User: Which surface of the target, a TlpA family protein disulfide reductase from Bacteroidota, does this nanobody cover?

Target: MVYWKKIFSSFIILFITVVAAAQPKQGDQASEIALPSAKGDTIKLSSLKGKVVLLDFWASWCGPCRTANKGLAKIYDKFRDKGFEIYSVSFDDNKEDWIKAIKQDKIKWLQVNEPGKWDAKTAVDWDIYALPTTFLIDKDGLLLAMDLEGKALEKALKDLLED

Starting nanobody: AVQLQASGGGFVQPGGSLRLSCAASGFTFALLIMGWFRQAPGKEREFVSAISSFRGITYYADSVKGRFTISRDNSKNTVYLQMNSLRAEDTATYYCAATRSTDVENEERYKYWGQGTQVTVSS

Computed backbone of the complex, before any changes:
Amino acid sequence: MVYWKKIFSSFIILFITVVAAAQPKQGDQASEIALPSAKGDTIKLSSLKGKVVLLDFWASWCGPCRTANKGLAKIYDKFRDKGFEIYSVSFDDNKEDWIKAIKQDKIKWLQVNEPGKWDAKTAVDWDIYALPTTFLIDKDGLLLAMDLEGKALEKALKDLLED
Amino acid sequence: AVQLQASGGGFVQPGGSLRLSCAASGFTFALLIMGWFRQAPGKEREFVSAISSFRGITYYADSVKGRFTISRDNSKNTVYLQMNSLRAEDTATYYCAATRSTDVENEERYKYWGQGTQVTVSS
Repeated sequence: MVYWKKIFSSFIILFITVVAAAQPKQGDQASEIALPSAKGDTIKLSSLKGKVVLLDFWASWCGPCRTANKGLAKIYDKFRDKGFEIYSVSFDDNKEDWIKAIKQDKIKWLQVNEPGKWDAKTAVDWDIYALPTTFLIDKDGLLLAMDLEGKALEKALKDLLED
Repeated sequence: AVQLQASGGGFVQPGGSLRLSCAASGFTFALLIMGWFRQAPGKEREFVSAISSFRGITYYADSVKGRFTISRDNSKNTVYLQMNSLRAEDTATYYCAATRSTDVENEERYKYWGQGTQVTVSS
């Protein structure tokens, strides 16, 4: 009689109860992010409630991210005084590369870092498998849109903030 | 202000197909969940279908699942409702609407409404 098969089946069931991170959906409450800045201070995403937030995932080694940062700098300057903030999460393993890219790209908005690339907890929680990836979040912390950039992002910010 | 223009209604025999369109303007379309409702004469308006902006999450009333397909084209600011295997019971004025709430079946959550387009299914 093969009695060992029943024992292995029970152990497999226990590991399957870990829910894969649900894909962020429009209208969902943004999952918390609490990560260190370049200065070491922890900045929480939830601390930005009351503002429209662009949540931005990038890395210094991501060429398209570097191009996008230059466009974001112009949009940030235009809307920062109107209730807009950018919360950027870098997946850089090398902090010096991260800091150098911030300087080179003239980034003036909030910057936090979580090493580990695609295995970083925040990458898993937010289902990040490509860079750049962005989410637009309203003043109450609800997800509004994904991957808006350039003129589309600017129009969305006007609609949300200049009313 | 959001403006919604529904079109594509008409007369069709049972088992036929129609495609409804709803063009949106006046707000960033990518921020909106788009929905379709319908109202037959003498009946309450009822939910038909909705679609989110990102990740393409779709919602259907049980009465239309498998027969109707909702889609959207954000480059054209337009939502579509492909209606197949039409039945007499599908005869109604169809309205498109927009919300930011995931309570998508609740018409009170929809702030913006188009004028209707008539769908008549008759043998």

Model: It covers a loop around target Q26, a largely hydrophobic strand from L142 to M146, and a helix bearing A156, D159 and L160. Numbering runs sequentially along each chain, without an antibody scheme. All structures and binding outcomes here are computed, not measured.

User: The first step is L32P in CDR1, where the leucine only grazes target Q26. Does it leave binding intact?

Model: No, it is predicted to impair binding severely. No reliable bound arrangement emerges, perhaps because proline restricts the backbone and distorts the loop.

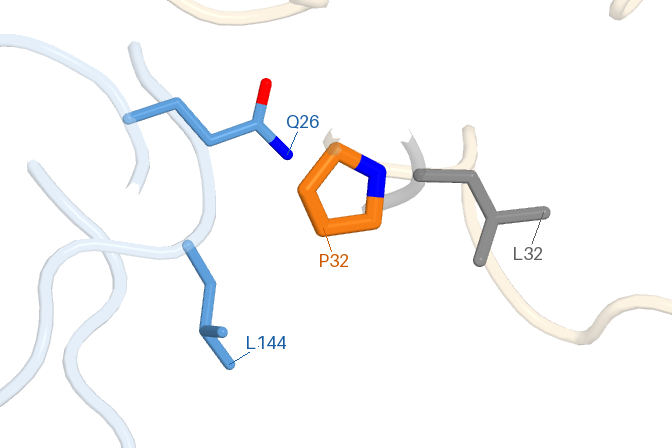
L32P is overlaid on the earlier pose near target Q26 and L144, with the old side chain gray, the new one orange and target residues blue. Throughout, dashed lines are the polar contacts of just the one model drawn; only those that persist from model to model count as bonds in the text.

User: Would replacing that same leucine with phenylalanine, L32F, improve on the starting design?

Model: No, the predicted change is a lateral one. The ring also just brushes target Q26, suggesting that this side chain contributes little directly. L32 stays.

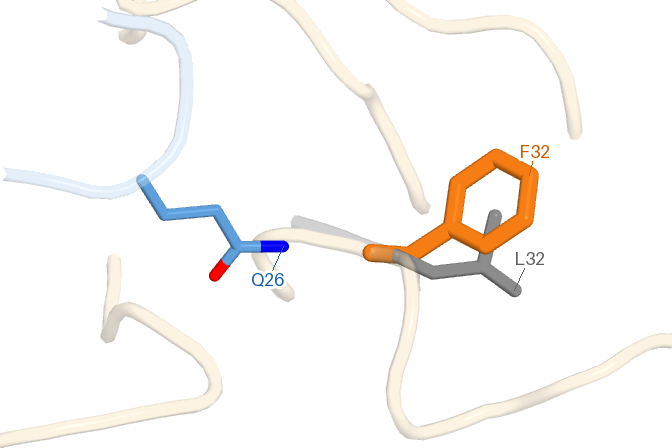
L32F is shown beside target Q26.

User: Binder S101, in CDR3, has no steady contact with the target. Is the S101G version a better binder?

Model: Yes, it is predicted to be better, and it carries forward. Glycine lightly touches target G27 and L142. Binder F54 and R55 gain hydrogen bonds to target Q26 and P24 respectively, while R55 leaves M146. The benefit may be indirect, through how the loops settle.

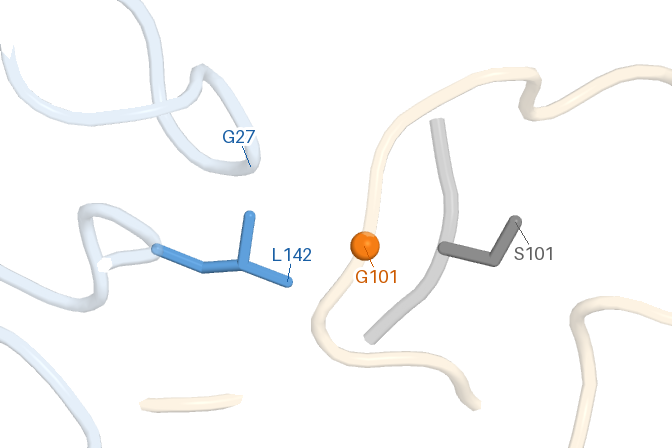
S101G is shown with target G27 and L142.

User: In CDR2, S53 hydrogen-bonds to target Q26 through its backbone. Tell me plainly whether S53G helps or harms.

Model: Neither, really, in the predictions. Glycine makes the same backbone bond, which probably explains why the side chain is dispensable. S53 stays.

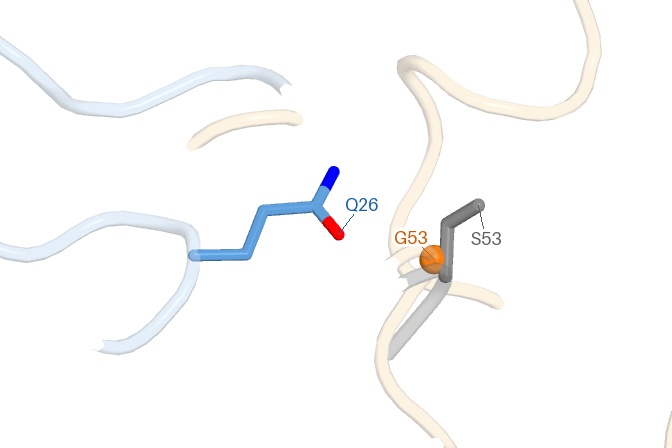
S53G is shown next to target Q26.

User: CDR1's L31 rests against target L144, A156 and L160, and its backbone bonds to Q26. CDR3's T102 lies against target G27, bonding backbone to backbone. Do L31H and T102N together weaken binding?

Model: Yes, predicted binding is far weaker, and no credible complex forms. Polar histidine may suit the leucine's hydrophobic patch poorly, but either swap could be responsible.

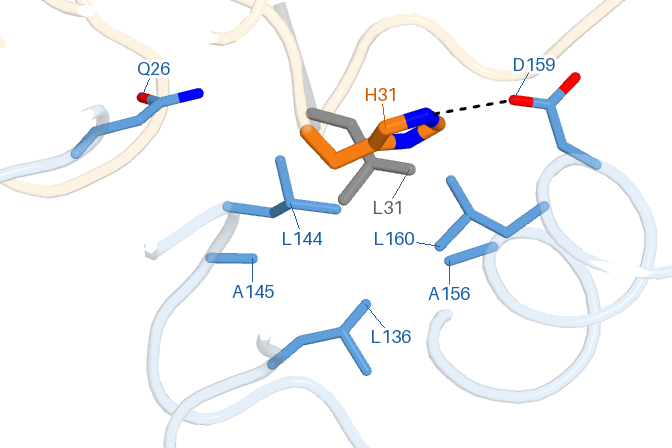
L31H is shown among target residues including Q26, L144, A156 and L160.

User: Binder F54, in CDR2, spans target P24 to Q26 and L143 to M146, while T102 meets target G27. F54Q with T102H: keep or toss?

Model: Toss; modelled binding worsens. Glutamine keeps only target A145 and M146, bonding to the latter's backbone, and histidine bonds to the G27 backbone. Binder R55 loses its salt bridge to target D127. Losing the ring's broad packing is a plausible cause, though this step doesn't isolate it.

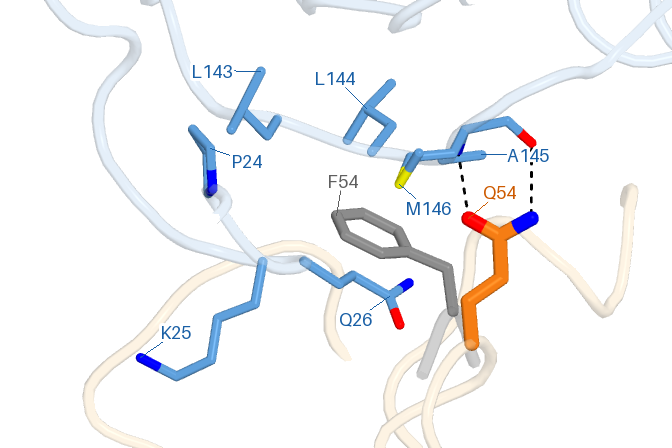
F54Q is shown with target P24 to Q26 and L143 to M146.

User: Does F54Y alone, changing that ring between the target's loop and strand, leave binding intact?

Model: No, it impairs predicted binding. Tyrosine retains the backbone bond to target Q26 but packs against only Q26 and M146. Its added hydroxyl probably keeps the ring from settling along the hydrophobic strand.

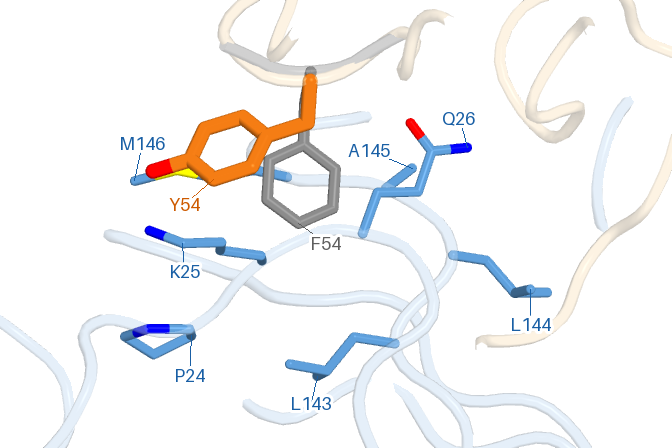
F54Y is shown with target P24 to Q26 and L143 to M146.

User: CDR1's F27 leans on target D159. Would trading the best design so far for its F27P variant be an improvement?

Model: No, it is a predicted setback. Proline still touches target D159, and binder R55 regains target M146, so the contacts don't explain the loss.

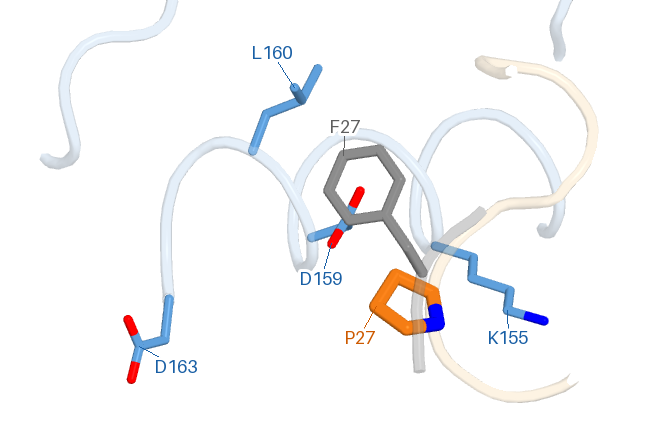
F27P is shown near target K155, D159, L160 and D163.

User: CDR2's S52 touches target Q26, and binder T102 still sits on target G27. Is a version with S52L and T102S better than the best design so far?

Model: Yes, it is the better binder as modelled, so both swaps join S101G. Leucine reaches target K25 as well as Q26. Serine keeps the threonine's contacts and adds hydrogen bonds to target D28 and the G27 backbone. Wider packing, a better-placed hydroxyl or both could account for the gain.

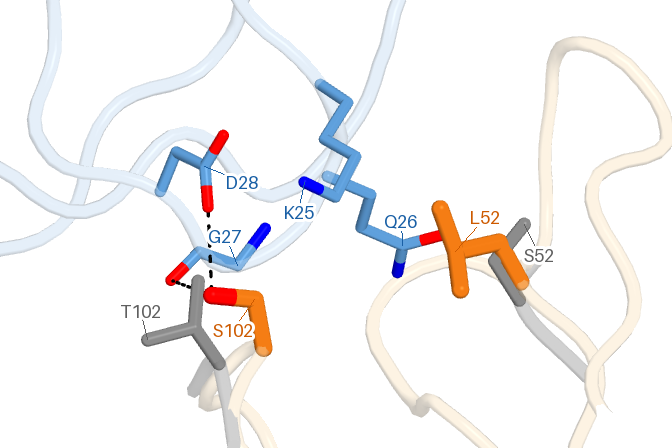
T102S and S52L are shown with target K25, Q26, G27 and D28.

User: Binder F54 now lies against target Q26 and L143 to M146, and S102 bonds to target G27 and D28. Does F54Y with S102V help or harm?

Model: It harms predicted binding greatly. Tyrosine bonds to the backbone of target P24 to Q26 but gives up L143 to A145. Valine touches G27 without hydrogen bonding, and binder R100 loses a salt bridge to target D163. F54Y is already unfavorable alone, and removing the serine hydroxyl may add to the cost.

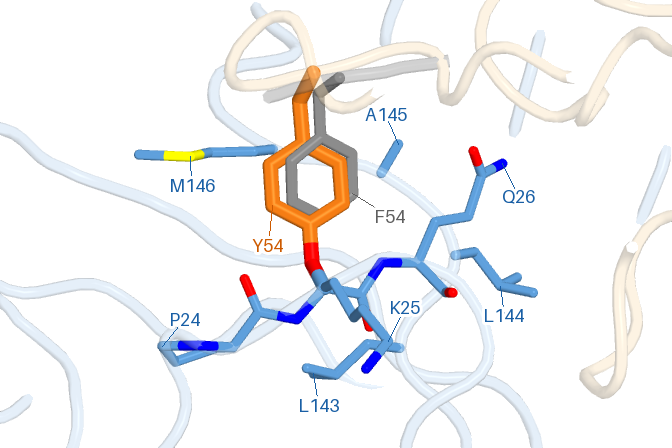
F54Y is shown against target P24 to Q26 and L143 to M146.

User: CDR1's T28 contacts target A156 and bonds to D159 through both backbone and side chain. Does T28G make the binder weaker?

Model: Yes, much weaker by prediction. Of those contacts, only the backbone bond survives. Threonine's methyl and hydroxyl groups likely help secure CDR1 to the helix.

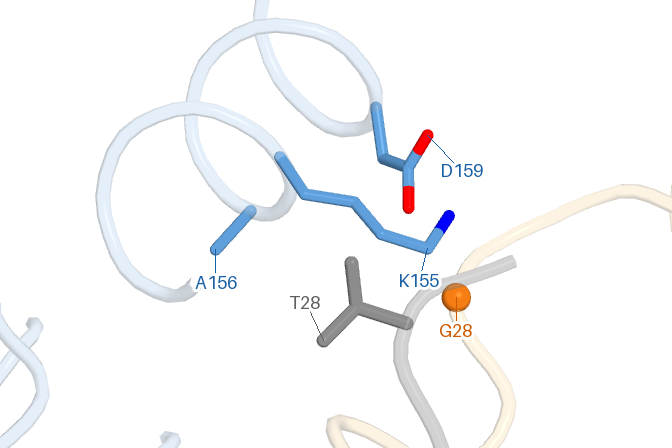
T28G is shown with target K155, A156 and D159.

User: Binder L31 nestles among target L144, A156 and L160. The swap to its isomer, L31I: keep or toss?

Model: Toss; computed binding worsens sharply. Isoleucine keeps target L144, L160 and the backbone bond to Q26 but misses A156. Among other shifts, binder F54 loses target L143, and R100 its salt bridge to D163. Branching closer to the backbone probably spoils the fit, despite similar hydrophobicity.

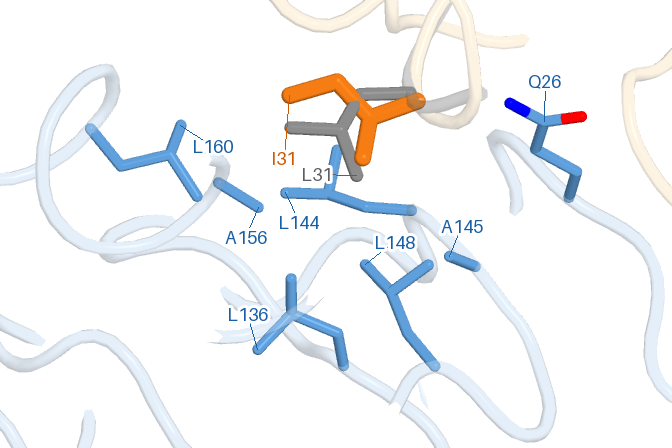
L31I is shown among target residues including L144, A156 and L160.

User: Binder G101 only skims target G27 and L142. Does G101H leave binding intact?

Model: Yes, and it is predicted to improve it, so H101 carries forward. Histidine rests against target L142. Its ring plausibly supplies packing that neither serine nor glycine offers, so glycine's advantage over serine need not mean space is tight.

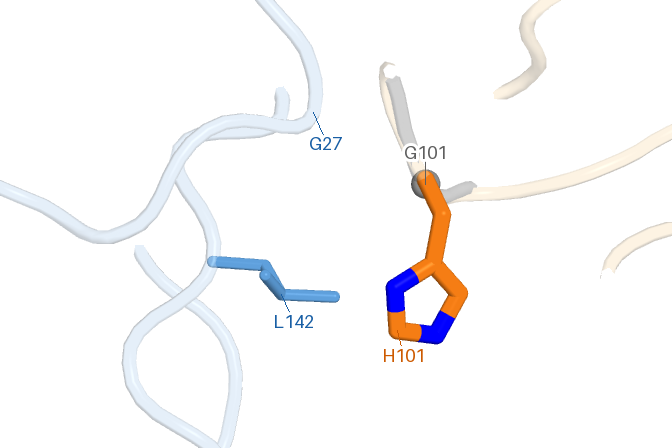
G101H is shown with target G27 and L142.

User: Would L31P, replacing the leucine that touches target L144, A156 and L160 and bonds to Q26, improve the best design so far?

Model: No, it is a large predicted setback, with no dependable pose. Proline probably cannot fill the leucine's space and may also bend the loop.

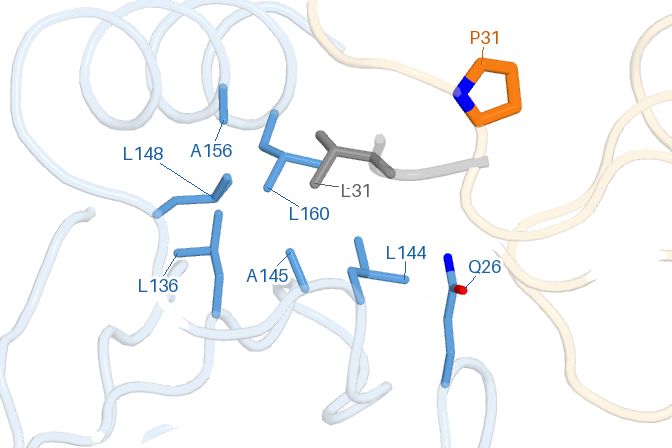
L31P is overlaid on the earlier pose near target Q26, L144, A156 and L160.

User: Take that same leucine, along with binder S102, which bonds to target G27 and D28. Is a version with L31Q and S102T a better binder?

Model: No, it is expected to be far poorer, and its placement on the target is uncertain. Earlier designs accommodate T102, so polar glutamine in the hydrophobic patch is the likelier cause, though the swaps aren't separated.

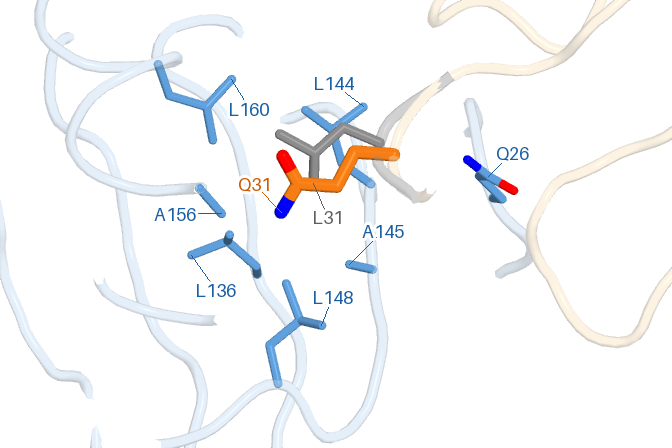
L31Q is overlaid on the earlier pose near target Q26, L144, A156 and L160.

User: Which design comes out best overall?

Model: The one carrying S52L, S101H and T102S relative to the start, and its predicted binding is far better than the starting nanobody's.

Final sequence: AVQLQASGGGFVQPGGSLRLSCAASGFTFALLIMGWFRQAPGKEREFVSAILSFRGITYYADSVKGRFTISRDNSKNTVYLQMNSLRAEDTATYYCAATRHSDVENEERYKYWGQGTQVTVSS

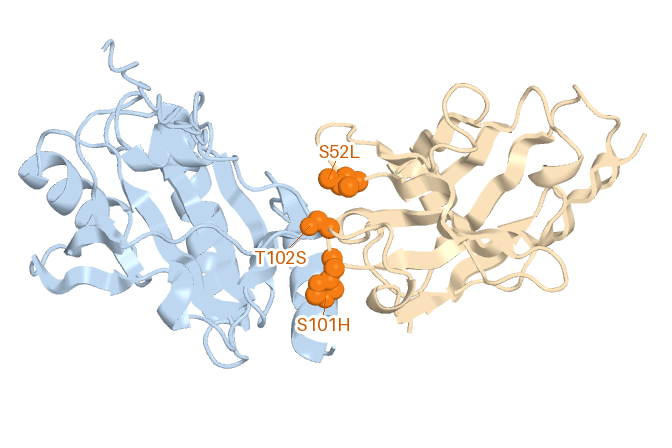
The final complex shows the target in pale blue and the binder in pale orange, with side chains that differ from the start as orange spheres.

User: What does this target want from a binder?

Model: The predictions favor closely fitting hydrophobic side chains flanked by hydrogen bonds. On the binder, that means leucine at 31 against target L144, A156 and L160, phenylalanine at 54 along the strand, and threonine at 28 bonding to target D159. They also favor histidine at 101 against target L142 and, as a pair, leucine at 52 and serine at 102 along the target loop from K25 to D28.

Phenylalanine at binder position 32 and glycine at 53 are tolerated without benefit. The predictions argue against proline at 27, 31 or 32, glycine at 28, and even the conservative swaps L31I and F54Y. Polar residues at 31, glutamine at 54, and asparagine, histidine or valine at 102 also look unfavorable, though that evidence comes only from paired swaps.